User: The site on FlgN protein is a helical surface that mixes greasy side chains with acids and bases. How can a binder cover the former without stranding the charges of the latter?

Target: MEQMELDMRQVLKLLEKRYASILEIARLTRELEDALGRDDRASALLTLQMRADEMAKADEYMEEIWKMGESNAQNLQKLRWLFRTEPSAASEEGEEERAVYSLRKKICQMVERLQASDKRLSQRVAGLKSYYGTTIKI

Starting 77-residue minibinder: MKKIKLTPELEEKLEKLYEKAKEFGQLKGMIVLSFIINLMKGYSDYENKNAKKILEDIIAYAEKVIEEAEKEFKELE

Co-folded model of the target and the binder:
């Protein structure tokens, strides 16, 4: 006589908090790019730490979602389906499932942008000189 | 400028952890590991000692991140 169904509203609430943290990571990534462009090592290191802290928060929200599946196998199976199913399959689901897929897509797009930004940053740290001939150091 | 390269063993470990992080939606693993992998593939030579020191510090940090990710993923199994 456990939880009967997965609490979809709570899943969405946690996923929205995760998305908000990812938006903050994106803002901090722009700050990091700016600090590295000025060769401001102190600001860059602080921003890296703040970004890591925000990543931990975003990861905690996802861990809380996964923990909602620990109550029973049916809920865990639904969570695995919600986060592994292609978004196009969501067109025949309920309103809450469609909201999860929509938010997954936004998160995926933002993570891809972050990875592209970090690729550019790694090239600068790897010794590619800036416009002013300064090697960016972390 | 001296090259810094991924060892085949380290590269394989990082890529496996990256794929695990992706499966479970762990941003620390996805973004930090992809940054480290790209950093190490992007170096062809060092121009100064400070760049080499920074890369060594980042590799040490990556090893710590890998340990934490392995612990977290084990808890999900």
């Amino acid at each position: 006589m456990e939880q009967m169904e997965l609490d979809m509203r709570q899943v969405l609430k946690l996923l929205e908090k995760r998305y908000a943290s990812i938006l903050e990571i994106a803002r901090l990534t722009r700050e990091l790019e700016d600090a590295l462009g000025r060769d401001d090592r102190a600001s860059a290191l602080l921003t890296l730490q703040m970004r890591a802290d925000e990543m931990a928060k975003a990861d905690e929200y996802m861990e809380e979602i996964w923990k909602m599946g620990e109550s029973n196998a049916q809920n865990l199976q639904k969570l695995r389906w919600l986060f592994r199913t292609e978004p196009s399959a969501a067109s025949e689901e309920g309103e809450e499932e469609r909201a999860v897929y929509s938010l997954r897509k936004k998160i995926c797009q933002m993570v891809e942008r972050l990875q592209a930004s970090d690729k550019r940053l790694s090239q600068r740290v790897a010794g590619l000189k800036s416009y002013y001939g300064t090697t960016i150091k972390i | 400028m001296k090259k810094i390269k991924l060892t085949p063993e380290l590269e394989e470990k990082l890529e496996k952890l990256y794929e695990k992080a992706k499966e479970f939606g762990q941003l620390k693993g996805m973004i930090v590991l992809s940054f480290i992998i790209n950093l190490m593939k992007g170096y062809s030579d060092y121009e100064n000692k400070n760049a080499k020191k920074i890369l060594e510090d980042i590799i040490a940090y990556a090893e710590k991140v890998i340990e934490e990710a392995e612990k977290e993923f084990k808890e999900l199994e």

Advisor: In general, by pairing nonpolar packing with well-placed polar partners. All structures and binding changes here are computed, and none is confirmed by measurement. The starting design is our first incumbent, or best design so far. It has no reliable placement on the target, so its contacts are unknown.

User: Round one makes the binder swaps Phe24→Val/Lys28→Phe/Asn48→Asp/Tyr61→Phe, across all three helices and a loop. Should it keep, gain or lose binding?

Advisor: It is predicted to lose binding. Placement stays uncertain, so no contact explains why.

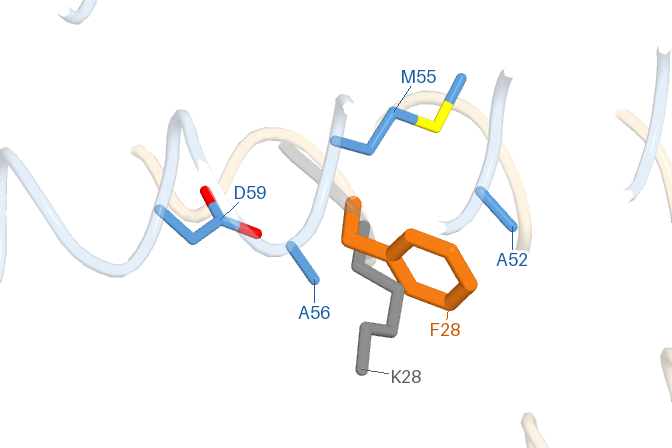
Lys28→Phe near target Met55 and Asp59, with the old side chain gray, the new one orange and target residues blue. Only one of the repeated predictions is pictured each time, with dashes for its possible hydrogen bonds; the discussion ignores those that don't recur across predictions.

User: Evaluate Met1→Leu/Phe24→His/Phe35→Tyr/Leu39→Met, at the N-terminus and in helices 1 and 2.

Advisor: Predicted affinity decreases. Two rings become more polar, but without a dependable complex the cause is unclear.

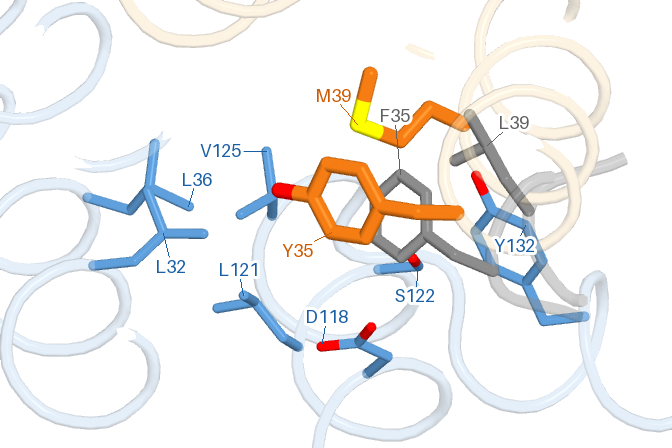
Phe35→Tyr/Leu39→Met near target Asp118, Ser122 and Tyr132.

User: Is Tyr18→Thr/Phe35→Ala, in helices 1 and 2, an upgrade or a downgrade?

Advisor: A predicted downgrade. Removing two aromatic rings may cost packing surface, though the contacts remain unknown.

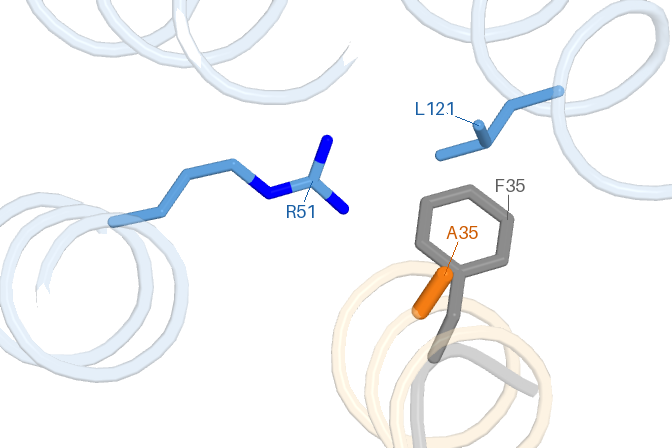
Phe35→Ala near target Arg51 and Leu121, with the old binder overlaid on the new pose.

User: True or false: Lys28→Ile/Met30→Lys, in helix 2, would boost affinity.

Advisor: False; computed affinity goes down. The positive charge moves two positions along, and the binder still finds no clear seat.

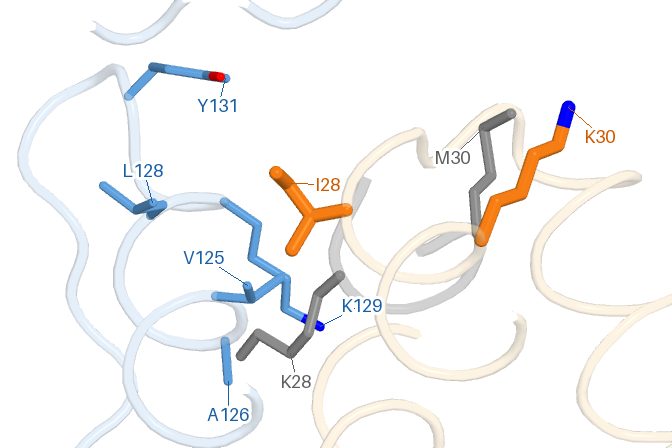
Lys28→Ile/Met30→Lys near target Val125 and Lys129, with the old binder overlaid on the new pose.

User: Does Gln26→Gly/Ser34→Glu, in the first loop and helix 2, keep, gain or lose binding?

Advisor: It is expected to lose binding. The swaps add flexibility and a negative charge, but no trustworthy contacts show which matters.

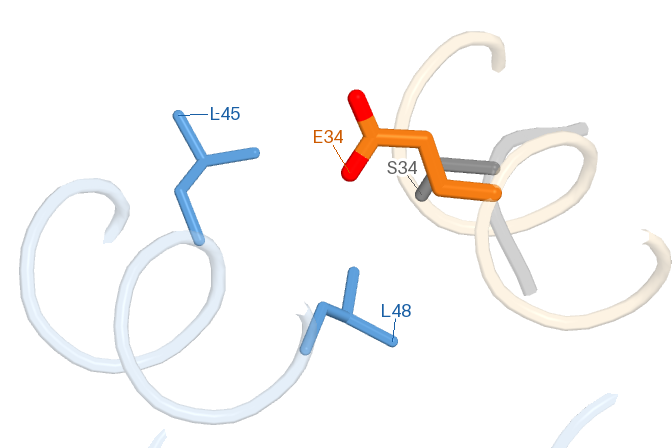
Ser34→Glu near target Leu45 and Leu48, with the old binder overlaid on the new pose.

User: Evaluate Met1→Tyr/Leu39→Phe, which puts rings at the N-terminus and in helix 2.

Advisor: There is no discernible effect on predicted affinity. Placement remains unresolved, and the starting design stays the incumbent.

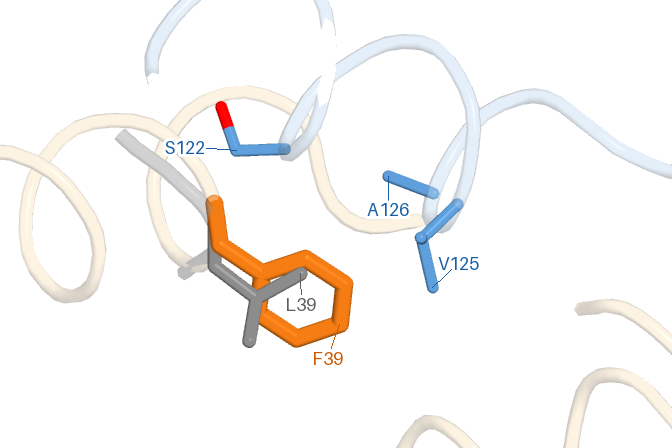
Leu39→Phe near target Ser122, Val125 and Ala126.

User: Is Leu27→Arg/Asn38→Asp, adding two charges to helix 2, an upgrade or a downgrade?

Advisor: A modelled downgrade. Charges are costly to bury, but without a settled complex that explanation is a guess.

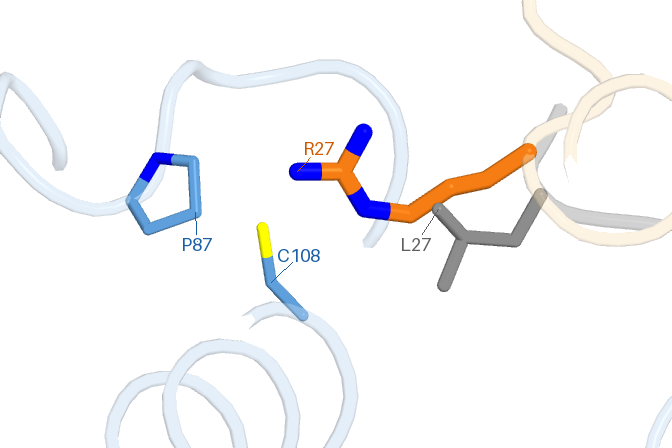
Leu27→Arg near target Pro87 and Cys108, with the old binder overlaid on the new pose.

User: True or false: Lys28→Arg/Ala69→Lys, in helices 2 and 3, would boost affinity.

Advisor: True, predicted affinity goes up, and this becomes the incumbent. The binder now has a credible placement. Its Arg28 lies against target Met55 and makes a salt bridge and a backbone hydrogen bond to target Asp59. Its Lys69 rests on target Glu63, forming another salt bridge. Matching two acids along one target helix plausibly fixes the orientation, though neither swap can be credited alone.

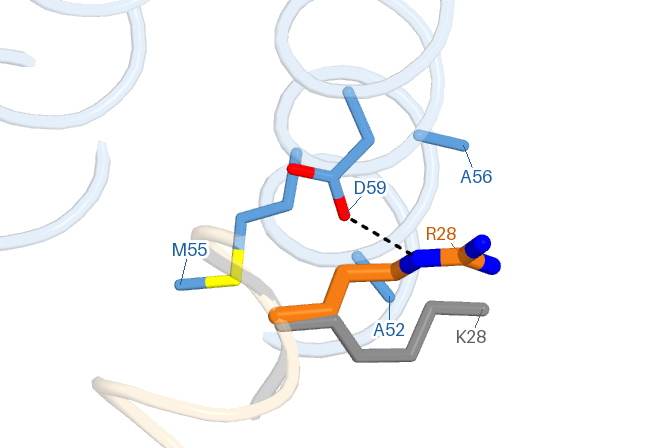
Lys28→Arg near target Met55 and Asp59.

User: In helix 3, binder Phe73 touches target Trp66 and Leu76, while the binder's own Leu76 touches target Glu70 and Leu76. Does Phe73→Val/Leu76→Ile keep, gain or lose binding?

Advisor: It is predicted to lose binding, and the placement becomes uncertain. Valine may be too short to replace the ring, and both new residues branch near the backbone, which helices tend to tolerate less well.

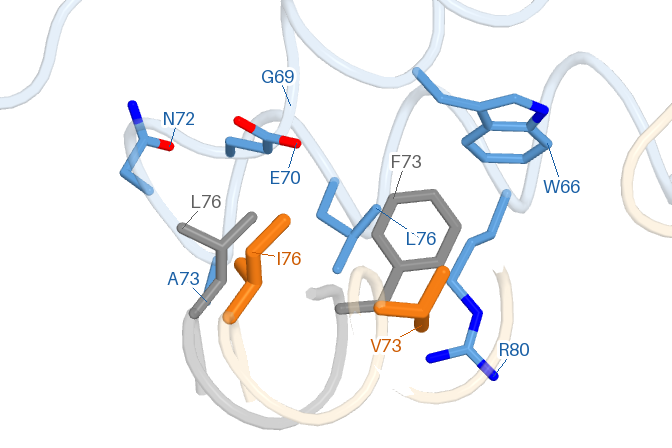
Phe73→Val/Leu76→Ile near target Trp66, Glu70 and Leu76.

User: Evaluate Glu23→Gln/Phe24→Val/Leu27→Asn/Lys69→Arg. In helix 1, binder Glu23 pairs with target Arg84, and the backbone of binder Phe24 hydrogen-bonds to target Trp66. Binder Leu27 touches target Val111 and bonds through its backbone to target Asp59, while binder Lys69 pairs with target Glu63.

Advisor: Predicted affinity decreases sharply, leaving no reliable placement. Neutralizing a paired acid and making a greasy contact polar could both hurt, but the four swaps cannot be separated.

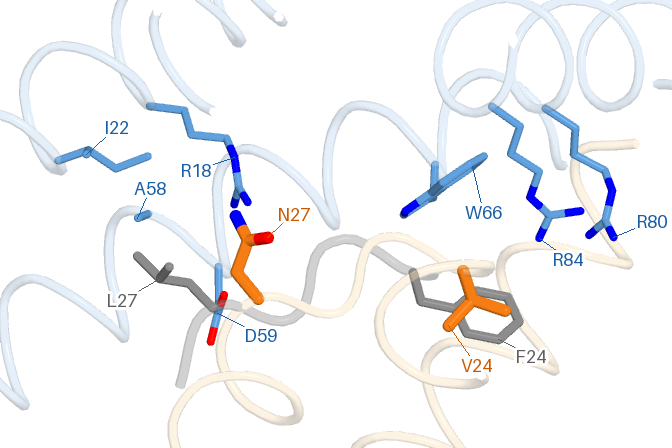
Phe24→Val/Leu27→Asn near target Ile22, Asp59 and Trp66, with the variant overlaid on the earlier design's pose.

User: Is Leu27→Met/Tyr46→Arg/Lys69→Phe/Phe73→Val an upgrade or a downgrade? Binder Tyr46, in a loop, has no steady partner; the other three make the contacts just described.

Advisor: A predicted downgrade, with the complex again unresolved. Phenylalanine cannot form the salt bridge to target Glu63, and valine offers less surface to target Trp66, so either might contribute.

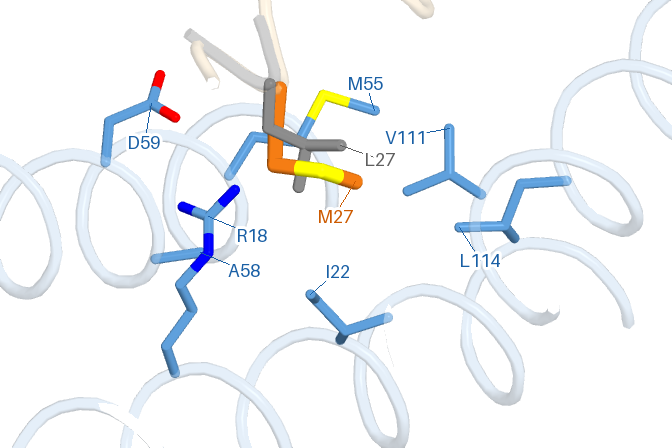
Leu27→Met near target Ile22, Asp59 and Val111.

User: True or false: Leu27→Ala/Leu76→Tyr would boost affinity. The first leucine lies against target Val111, the second against target Glu70 and Leu76.

Advisor: False; computed affinity falls steeply, and the binder has no clear seat. Alanine may leave a gap, or tyrosine may crowd the end of helix 3.

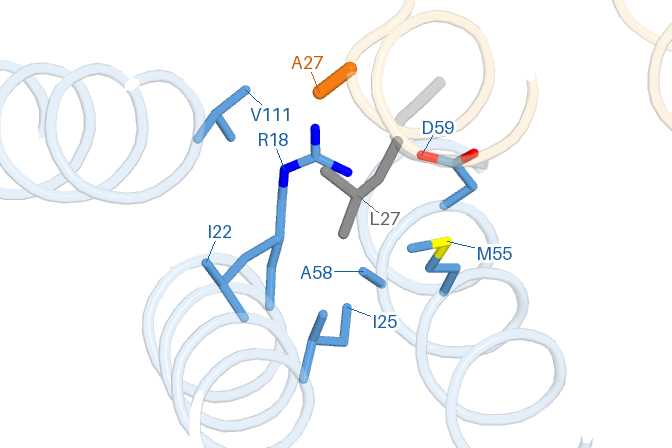
Leu27→Ala near target Ile22, Ile25 and Val111.

User: Does Phe24→Tyr/Ile31→Leu/Val32→Gln/Leu76→Asn keep, gain or lose binding? In helix 2, binder Ile31 touches target Met55 and binder Val32 has no steady partner. Binder Phe24 bonds to target Trp66, and binder Leu76 meets target Glu70 and Leu76.

Advisor: It is predicted to gain a great deal, and all four swaps join the incumbent. Binder Leu31 reaches target Leu114 as well as Met55. Binder Asn76 stays against target Glu70 and hydrogen-bonds to the backbone of target Ser71. Binder Tyr24 keeps the backbone bond, and binder Gln32 has no lasting contact.

Elsewhere, binder Ser34, Tyr43 and Lys69 gain contacts with target Gln115, Gln123 and Trp66, respectively. Leucine's shape may fit the nonpolar patch better, and asparagine's amide may suit the exposed loop backbone, but no swap is tested alone.

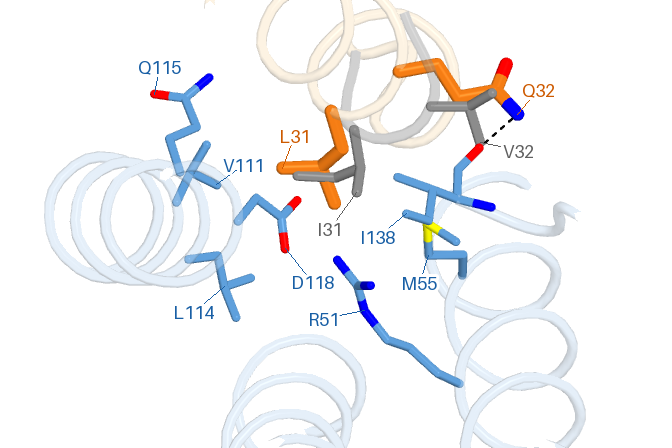
Ile31→Leu/Val32→Gln near target Met55, Leu114 and Gln115.

User: Evaluate Tyr18→Gln/Ser34→Gln/Asn48→Glu/Lys69→Trp. Binder Tyr18 hydrogen-bonds to target Gln115, which binder Ser34 also touches. Binder Asn48 grazes target Lys129, and binder Lys69 engages target Glu63 and Trp66.

Advisor: Modelled affinity decreases greatly. The binder shifts, and none of the new residues holds a steady contact. Some packing appears around binder positions 24 to 27, but the salt bridge from binder Glu23 to target Arg80 goes, as does packing against target Lys119 and Gln123. Added bulk apparently cannot replace well-matched polar partners.

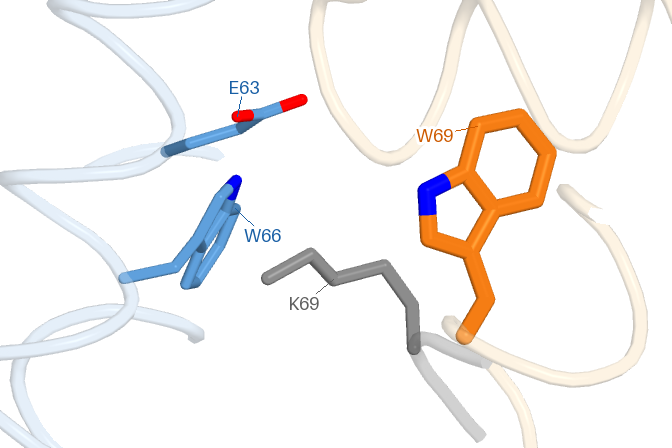
Lys69→Trp with target Glu63 and Trp66.

User: Is Asn50→Asp/Phe73→Leu, in helix 3, an upgrade or a downgrade? Binder Asn50 has no stable contact, while binder Phe73 nestles among target Trp66, Leu76 and Arg80.

Advisor: A large predicted downgrade. Neither new residue holds the target. The binder moves, gaining contacts through its Arg28 and Leu31 but losing those of Ser34 and Tyr43 with target Gln115 and Gln123, plus the bridge to target Arg80. Leucine probably lacks the broad, flat face this spot suits.

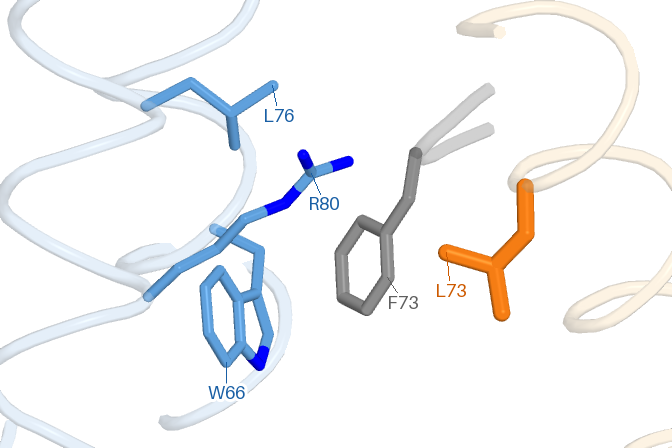
Phe73→Leu with target Trp66, Leu76 and Arg80.

User: True or false: Met40→Phe/Asp57→Glu would boost affinity. These positions, in helices 2 and 3, make no steady target contact.

Advisor: False; predicted affinity stays about level, and the incumbent stands. The replacements do not engage the target either, which probably explains it.

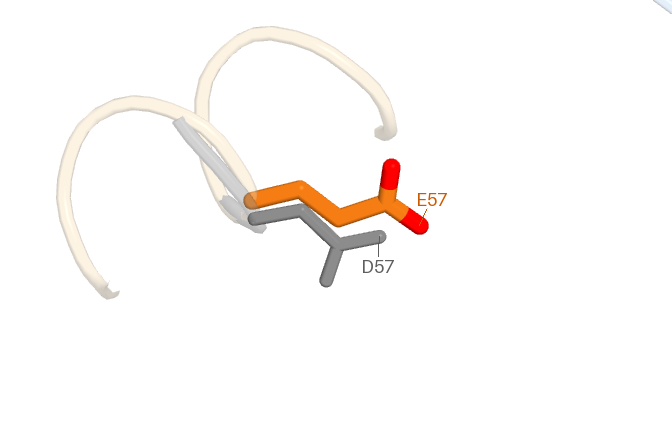
Asp57→Glu, with no target residue close enough to draw.

User: Does Asp57→Glu/Phe73→Leu keep, gain or lose binding? It changes that same unengaged acid and the ring beside target Trp66.

Advisor: It is expected to lose heavily. Binder Leu73 only brushes target Arg80, and the binder shifts. Its Arg28 gains contact with target Met55, but the bridge to target Arg80 and hydrogen bonds to target Trp66 and Ser71 disappear. Since Asp57→Glu seemed harmless in the previous round, and both Phe73→Leu variants fare badly, the missing ring is the likely cause.

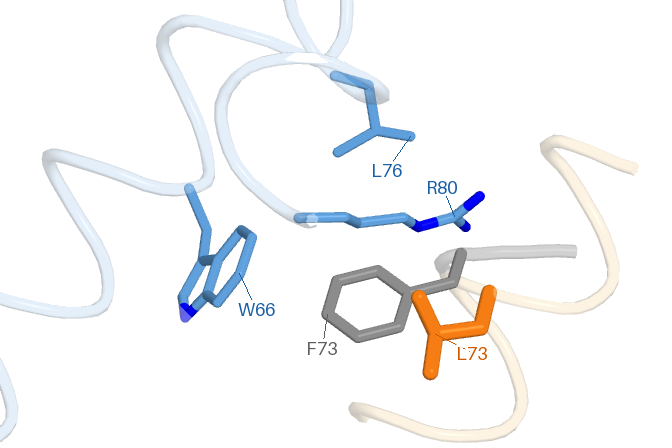
Phe73→Leu with target Trp66, Leu76 and Arg80.

User: Evaluate Glu23→Asp/Tyr43→Met. Binder Glu23 bridges target Arg80 and Arg84. Binder Tyr43, in a loop, lies on target Gln123 and Ala126 and hydrogen-bonds to the former's backbone.

Advisor: Predicted affinity decreases sharply. Binder Asp23 merely grazes target Thr85, and binder Met43 has no steady partner. New packing on target Met55 and Ile138 comes with lost contacts at target Trp66 and Ser71. Aspartate keeps the charge but may be too short, while methionine lacks tyrosine's ring and hydroxyl; either could be responsible.

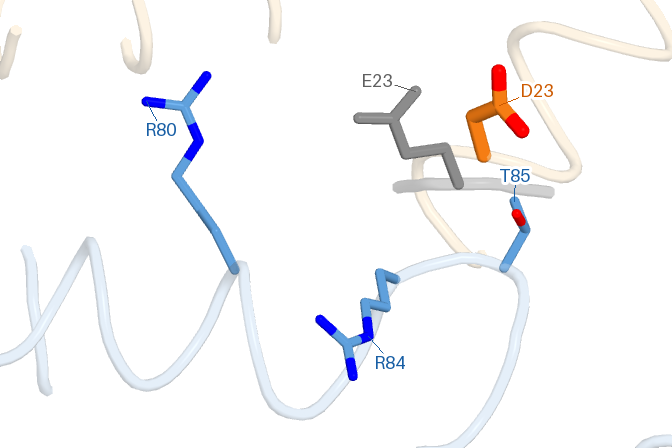
Glu23→Asp with target Arg80, Arg84 and Thr85.

User: Is Leu27→Tyr/Lys69→Tyr an upgrade or a downgrade? Binder Leu27 now sits against target Ile22 and Val111, and binder Lys69 against target Glu63 and Trp66.

Advisor: A large predicted downgrade, with no dependable placement. Tyrosine may be too bulky for the first spot, and it lacks the positive charge used at the second.

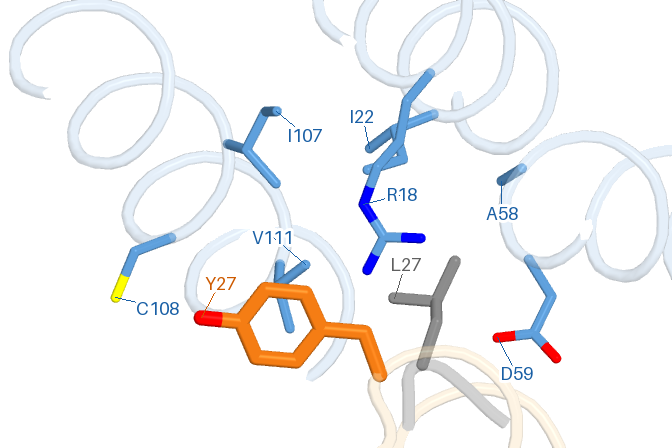
Leu27→Tyr near target Ile22, Asp59 and Val111.

User: Which design is best overall, and what does this target want?

Advisor: The best carries Phe24→Tyr/Lys28→Arg/Ile31→Leu/Val32→Gln/Ala69→Lys/Leu76→Asn. It has a confidently modelled interface and is predicted to bind far better than the start.

Its sequence: MKKIKLTPELEEKLEKLYEKAKEYGQLRGMLQLSFIINLMKGYSDYENKNAKKILEDIIAYAEKVIEEKEKEFKENE

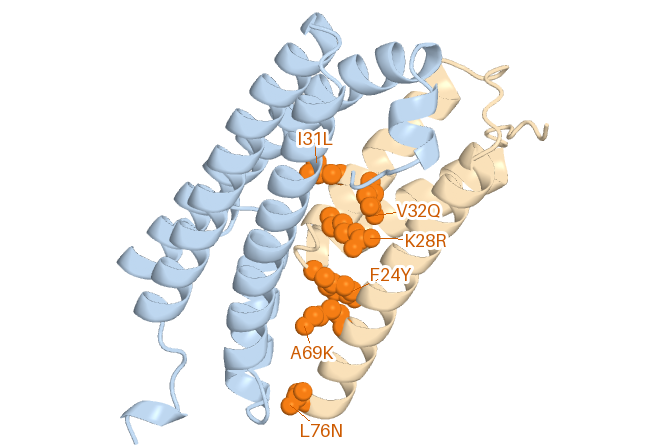
The final complex, with the target pale blue, the binder pale orange and side chains that differ from the start as orange spheres.

The predictions favor a nonpolar center, with binder Leu27 against target Ile22 and Val111, and binder Leu31 against target Met55 and Leu114. Aromatic rings flank it: binder Phe73 on target Trp66, Leu76 and Arg80, binder Phe35 on target Ser122 and Tyr132, and binder Tyr43 on target Gln123 and Ala126.

They also favor long, complementary charges, with binder Glu23 reaching target Arg80 and Arg84, and binder Lys69 reaching target Glu63. Binder Tyr18 and Asn76 add hydrogen bonds to target Gln115 and Ser71. Binder Arg28 keeps its backbone bond to target Asp59, although its earlier salt bridge is absent from the final model.

They disfavor shrinking the ring at binder position 73, shortening or neutralizing the acid at 23, and putting an aromatic residue at 69. Every variant replacing binder Leu27 also fares worse. Because the swaps come in groups, these preferences for individual positions remain inferences.